# Reshaping a nanobody against a Sphingomonadaceae toxin

An arginine projects from a helix of the target, a Sphingomonadaceae toxin, and the starting nanobody's long CDR3 loop surrounds it with backbone hydrogen bonds. Every structure here, and whether each change helps or harms binding, is a computed prediction that no experiment has checked.

Target sequence: MPKIRLTVAARQDLIAIQDHGLEYFGLEAVRVHMQGFERIFALLRTHPAAGEARPDYGDGIRAFSHRPHRVLYHVGEQTILILRILHSAMDAPSALGRRP

Starting nanobody: QVQLVESGGGLVQPGGSLRLSCAASGFLLDNDVINWVRQPPGKGLEWVSGILWKGDYTTYADSVEGRFTIIRDNDKKMVYLQMTSLKTEDTAVYYCAKDTYDYDGDLSGPKLSVSEGQGTQVTVSS

The predicted pose of the binder on its target:
């Protein structure tokens, strides 16, 4: 099974989501939301193609929803590389050019 | 194992441009990501930009979006950071790094690390 790895940007995204959630929604809401990410990562290890293909971000890139966020990832031979974790409203690469 | 060496820093005026270079030696995998990270004077490391080694994916910190462009040349094993509209707050030592994090359910620990190189100094001053 491939390993889950985070880019620097994706790790920062997760930390920011955790910090924002603690500040505005409380510990229990954050715990539940973060457990959702963990279940998605486990799913992607066994089913790398479970997310929607996103060739607009580049070859081999897929996205999987965890509302209000979306996990953008790249499927490698031995690695599921989490590229970004975006708020779903920001998942339009053509709108701003550079942001997934 | 890959080695990354930064170059191209210097002194520029605000509004100026500069291109940093990152020379890679060794093996890079298709889903490796090369990052630019900077350390402003007296501050911690700050992530700037990343590029997928094989593919079209790039990403930027909000503070540099629209001003900096990360560029890859696989034939030369180079990654560049084209900086424009430079500001005094861009003053820092710049490093390139191939860092990713194994996810094990825990986000504790250092947010950023620099594993290689001496960095290259960029100073933006009038």

That arginine is target R11. Numbering runs sequentially along each chain, without an antibody scheme. Each candidate is made from and compared with the parent, the best design so far.

## D102W

Binder D102 forms a salt bridge with target R5. What happens with tryptophan in its place?

Result: The candidate ranks about level, and the parent stays. W102 lies against target K3, R5 and T79, while binder D32 now pairs with R5, which may offset the lost bridge.

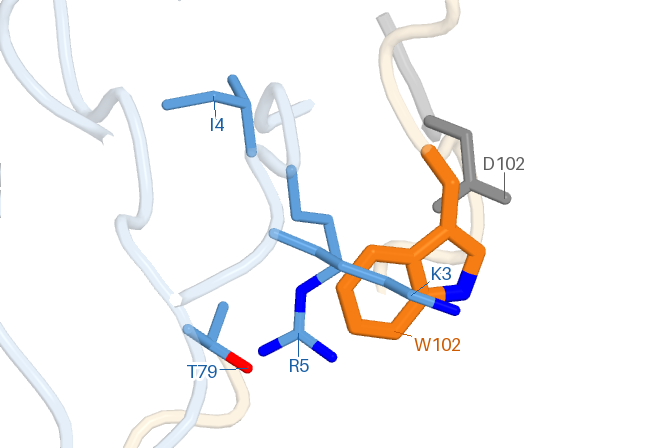
D102W beside target K3, R5 and T79, with the old side chain gray, the new one orange and target residues blue. Dashes in these pictures mark polar contacts in a single prediction; some don't hold up in repeat predictions, and the text doesn't count them.

## Y57M, Y101V and G105Y

Binder Y57 rests on target I61, L72 and L83. Binder Y101 pairs backbones with target L6 and contacts V8 and R11, while binder G105 grazes target E38. How do methionine, valine and tyrosine fare in their respective places?

Result: The candidate ranks far lower. It cannot be placed reliably on the target, so contacts offer no explanation.

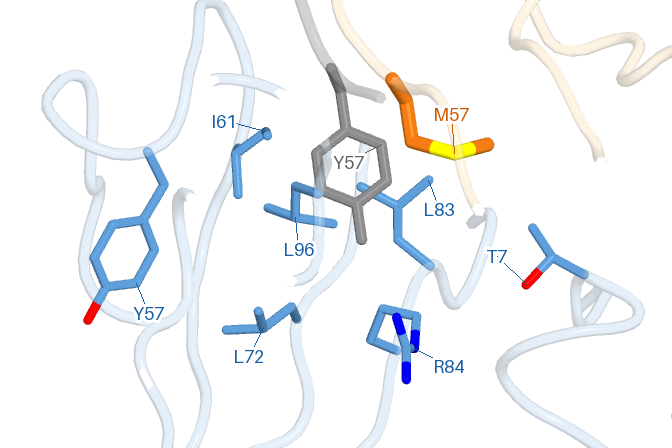
Y57M among target I61, L72, L83 and R84.

## K111W

Binder K111 touches target I15 and hydrogen-bonds through its backbone to R11. How does tryptophan compare?

Result: It ranks lower. W111 leans on target R11 and I15 without the backbone bond, suggesting that added bulk is a poor substitute for that polar contact.

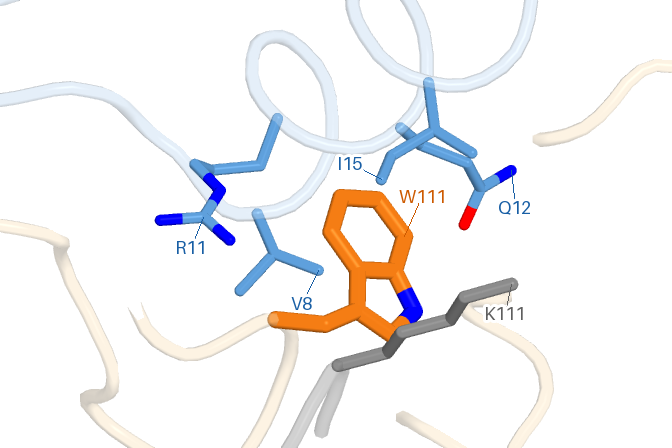
K111W near target V8, R11, Q12 and I15.

## Y57F

Binder Y57 sits against target I61, L72 and L83. What does removing its hydroxyl do?

Result: The candidate ranks higher and becomes the parent. F57 keeps target I61 and L83 and adds no contact. This greasy patch probably prefers a ring with no polar group to bury.

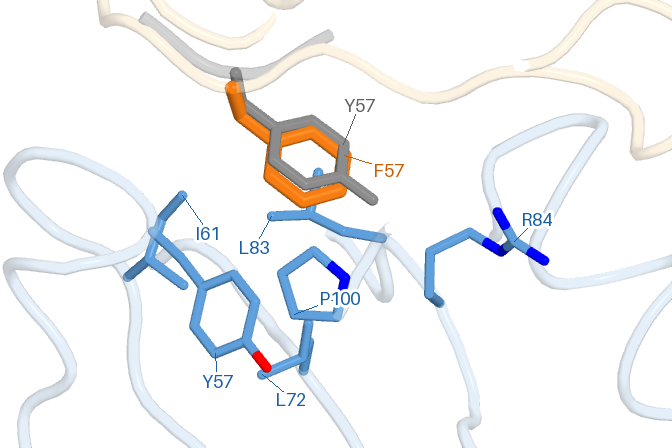
Y57F with target I61, L72, L83 and the target's own Y57.

## D102N and G109Y

Binder D102 pairs its charge with target R5, and the backbone of binder G109 bonds to target R11. What follows from a neutral amide at 102 and a tyrosine at 109?

Result: Together they rank lower. N102 holds target R5 by just a hydrogen bond, while Y109 keeps its backbone bond and lies against target R11 and L14. The lost charge or a less flexible loop could be responsible.

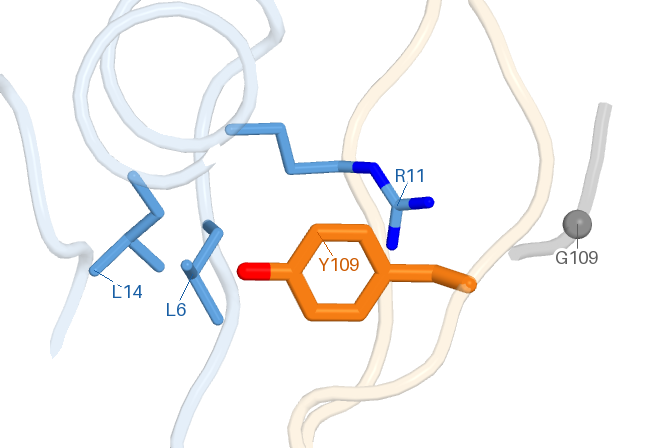
G109Y beside target L6, R11 and L14.

## G105N

Binder G105 only brushes target E38. Does an asparagine here make a difference?

Result: Yes, the design ranks lower. N105 finds no lasting partner, and the links from binder D102 to target R5 and binder Y103 to target E38 lose their salt bridge and hydrogen bond, respectively. Glycine may permit a loop shape that positions its neighbours.

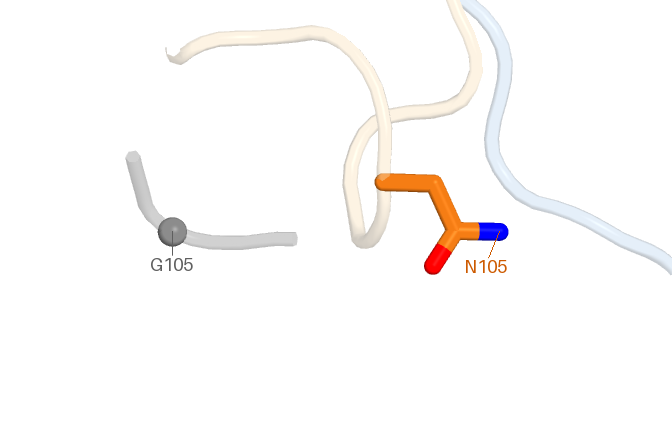
G105N, with the old binder overlaid on the new pose and no target residue close enough to draw.

## N31Y, Y103N and L107W

Binder N31 skims the target around H74 and T79. Binder Y103 pairs backbones with target I4 and contacts L6, E38 and F41, while binder L107 meets target R11, L14 and I15. What if 31 and 107 become aromatic and 103 becomes asparagine?

Result: This combination ranks lower, and the pose shifts. Y31 reaches target T79 and W107 covers target L6, L14, E38 and F41, but N103 only grazes target K3. Strand pairing with target I4 and L6 disappears, a plausible cause, though no replacement is isolated.

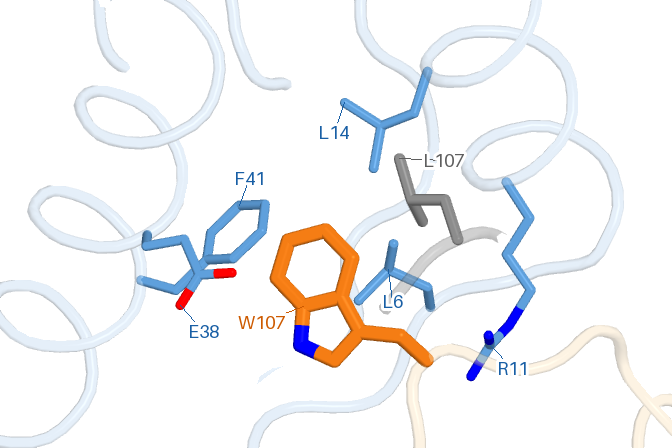
L107W near target L6, L14, E38 and F41, with the old binder overlaid on the new pose.

## F57Y and Y101W

Binder F57 contacts target I61 and L83. Binder Y101 pairs with target L6 and touches T7, V8 and R11. How does restoring tyrosine at 57 while enlarging the ring at 101 turn out?

Result: The pair ranks far lower. Binder Y57 keeps the same partners, and W101 keeps the backbone pairing but leaves target T7 and V8. Undoing the earlier gain probably explains part of the drop, and the larger ring may fit poorly beside the helix.

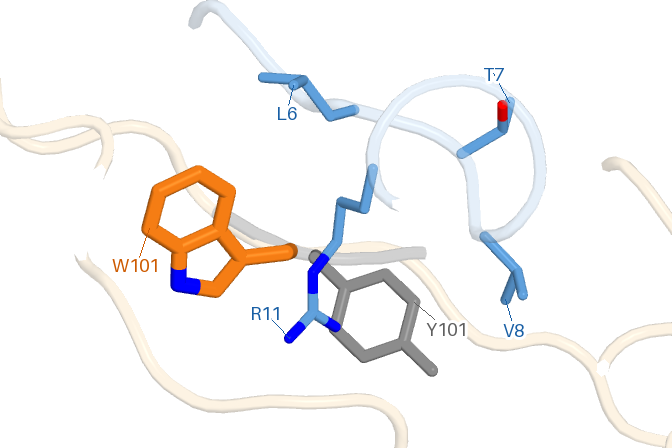
Y101W among target L6, T7, V8 and R11.

## P110W

The backbone of binder P110 hydrogen-bonds to target R11. What does tryptophan do here?

Result: It ranks lower than proline. W110 contacts target L6, R11 and L14, but binder positions 107 and 110 lose their backbone bonds to R11. The broad ring may crowd the loop.

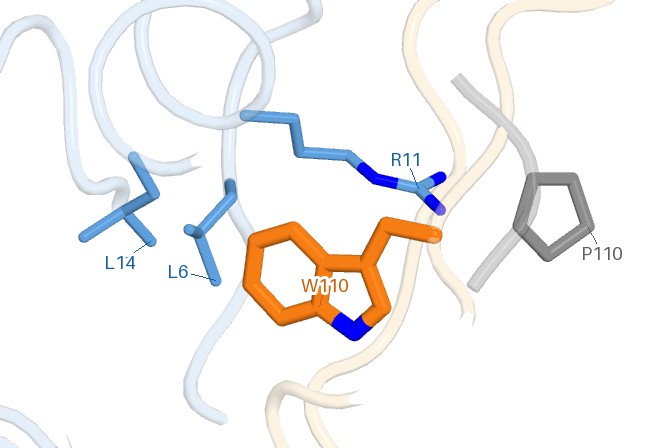
P110W beside target L6, R11 and L14, with the old binder overlaid on the new pose.

## P110Q

How does glutamine fare in place of the same proline, whose backbone bonds to target R11?

Result: The ranking is essentially unchanged, so proline stays. Q110 bonds to target R11 through both backbone and side chain, but binder G109 loses its own bond there. Gain and loss may cancel.

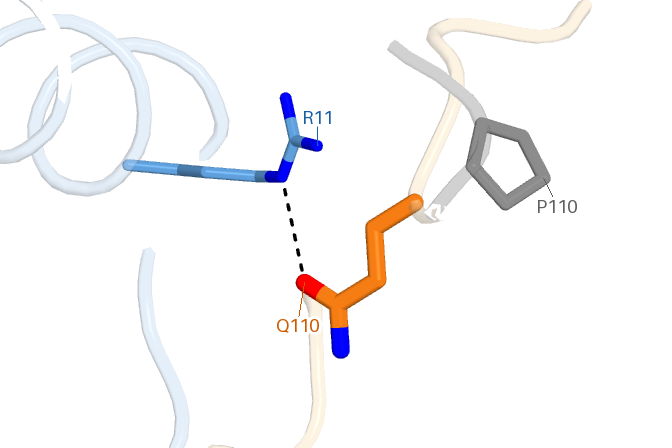
P110Q beside target R11.

## D56T, T59I and K111S

Binder D56 has no regular partner, T59 hydrogen-bonds to target R84, and binder K111 only skims target R11 in this parent. What comes of replacing all three?

Result: The candidate ranks far lower. I59 contacts target A9, R84 and L96 without the hydrogen bond, while T56 and S111 make only glancing contact. Losing the hydroxyl beside R84 may be costly, although the effects cannot be separated.

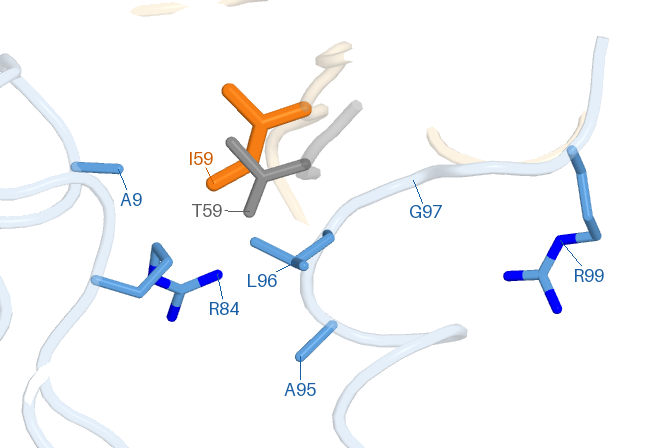
T59I among target A9, R84, A95 and L96.

## G105S and L107I

Binder G105 grazes target E38. Binder L107 lies on target L14 and I15, with a backbone bond to R11. How does the loop respond to serine and isoleucine?

Result: The design ranks far lower. Neither new residue stays in contact, and binder G109 and P110 lose their bonds to target R11. Removing glycine or branching closer to the backbone could distort the loop.

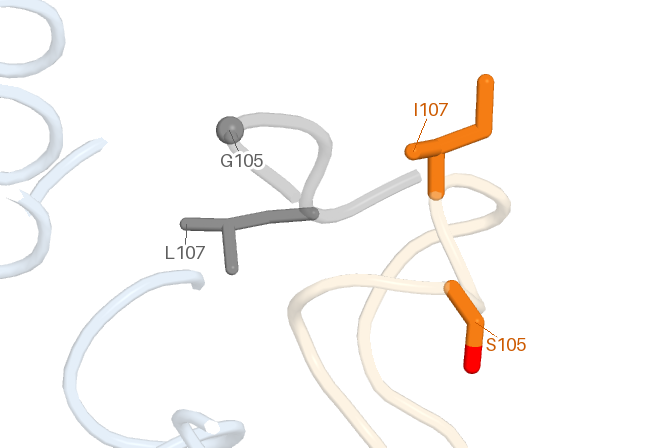
L107I and G105S, with the old binder overlaid on the new pose and no target residue near enough to show.

## T100W and L107S

Binder T100 hydrogen-bonds to target R5 through backbone and side chain, and binder L107 engages target R11, L14 and I15. What if the first grows and the second shrinks?

Result: This pair ranks far lower. W100 scarcely reaches target R5, and S107 has no lasting contact. Serine probably cannot cover the hydrophobic helix face as leucine does, though it is not tested alone.

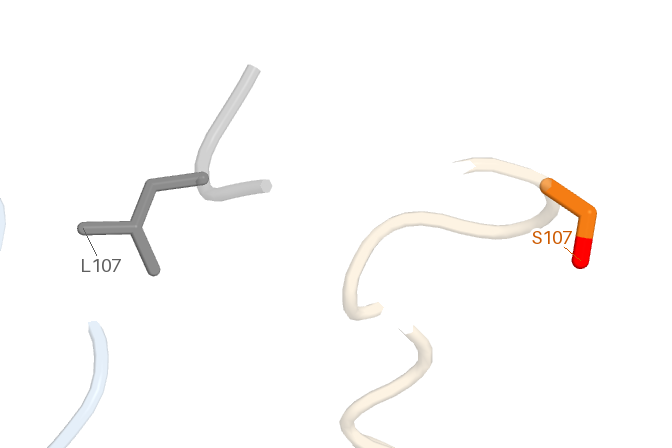
L107S, with the old binder overlaid on the new pose and no target residue within drawing range.

## T100W and P110I

Binder T100 bonds to target R5, and the backbone of binder P110 to target R11. How does tryptophan at 100 do alongside isoleucine at 110?

Result: The candidate ranks higher, and both replacements enter the parent. W100 again only grazes target R5, I110 rests against target R11, and binder W47 gains target Q12 and R84. The framework may sit more snugly, but neither replacement earns sole credit. Tolerance of W100 here points to L107S as the previous candidate's likelier problem.

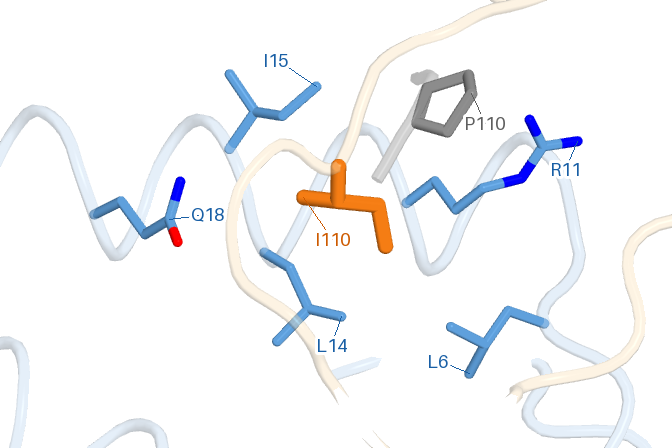
P110I near target R11, L14 and I15, with the old binder overlaid on the new pose.

## Y103K and L112N

Binder Y103 pairs with target I4 and contacts L6, E38 and F41. Binder L112 lies along target R11, Q12 and I15. What happens with lysine and asparagine?

Result: The design ranks far lower, with a shifted pose. Neither new residue holds contact, and K103 forms no salt bridge with target E38. The old side chains' nonpolar surfaces probably help anchor the loop.

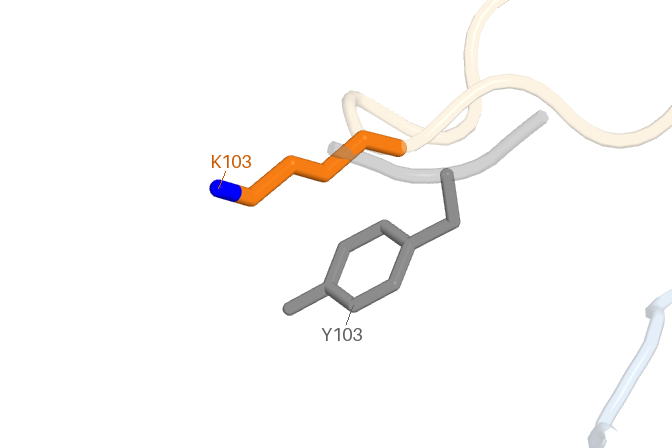
Y103K, with the old binder overlaid on the new pose and no target residue close enough to draw.

## T58W and S108N

Binder T58 has no consistent contact, and binder S108 just brushes target E38. What do larger side chains bring?

Result: The candidate ranks far lower. W58 pairs backbones with target L96 and spreads over G97 to P100, while N108 finds no partner. The pose shifts, separating binder N35 from target V8 and binder W47 from target R84. Gripping the target's tail may come at the expense of the central interface.

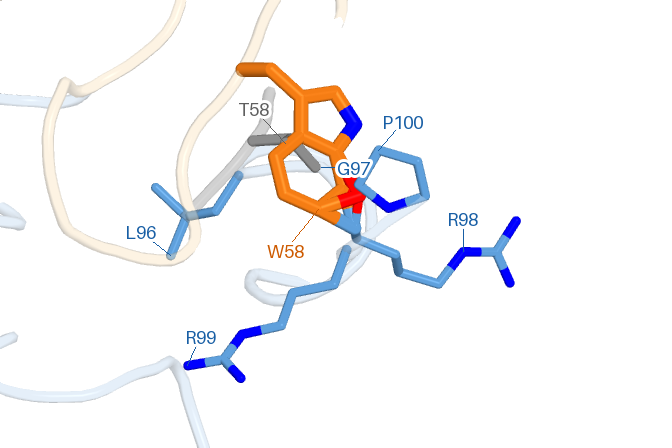
T58W along target L96, G97, R98, R99 and P100.

## N31E, D56F and W100E

Binder N31 lightly touches target H74, G76, T79 and L81. Binder D56 grazes target Y57, and binder W100 grazes target R5. How do glutamates at 31 and 100 and a phenylalanine at 56 fare?

Result: The trio ranks higher and is kept. E31 hydrogen-bonds to the backbone of target E77, while F56 and E100 make only faint contact. Binder V37 and V114 gain target V8, and binder L52 gains target H74. These contacts may help, as may a negative charge near target R5, but individual contributions are unresolved.

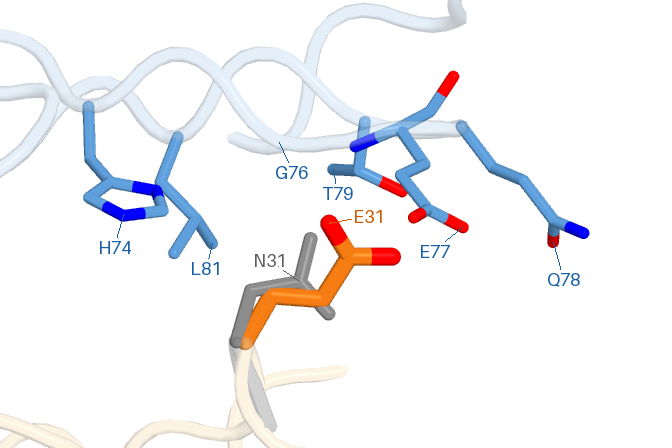
N31E beside target H74, G76, E77 and T79.

## The final design

The last candidate is the best overall and ranks far higher than the start, from which it differs by N31E, D56F, Y57F, T100E and P110I.

Final sequence: QVQLVESGGGLVQPGGSLRLSCAASGFLLDEDVINWVRQPPGKGLEWVSGILWKGFFTTYADSVEGRFTIIRDNDKKMVYLQMTSLKTEDTAVYYCAKDEYDYDGDLSGIKLSVSEGQGTQVTVSS

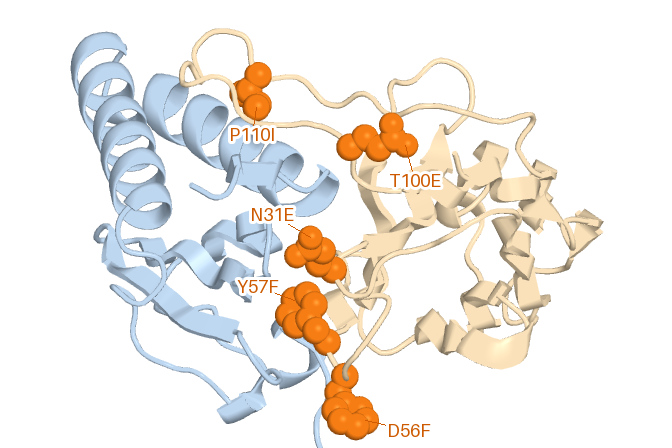
The final complex, with the target pale blue, the binder pale orange and side chains that differ from the start as orange spheres.

## What does this target want from a binder?

The predictions favor a CDR3 that pairs with the target strand at I4 and L6, using tyrosines at binder 101 and 103. They also favor glycine at 105 and leucine at 107, which ends up against target L14, M34 and F41. Target R11 receives backbone hydrogen bonds and a salt bridge from binder D99. Binder D102 complements target K3 and R5, though tryptophan is tolerated there.

Elsewhere, the favored design surrounds target V8 with nonpolar binder V37, W47, L112 and V114. It sets phenylalanine at 57 against target I61, L72 and L83, and a hydrogen-bonding threonine at 59 against target R84. Binder E31, F56, E100 and I110 are supported only in combination with other replacements.

The predictions argue against tryptophan at binder 110 or 111, and against combinations that put small or charged polar residues at 103, 107 or 112. Extra contact with the target's tail appears to be a poor trade when it pulls the framework away from target V8 and R84.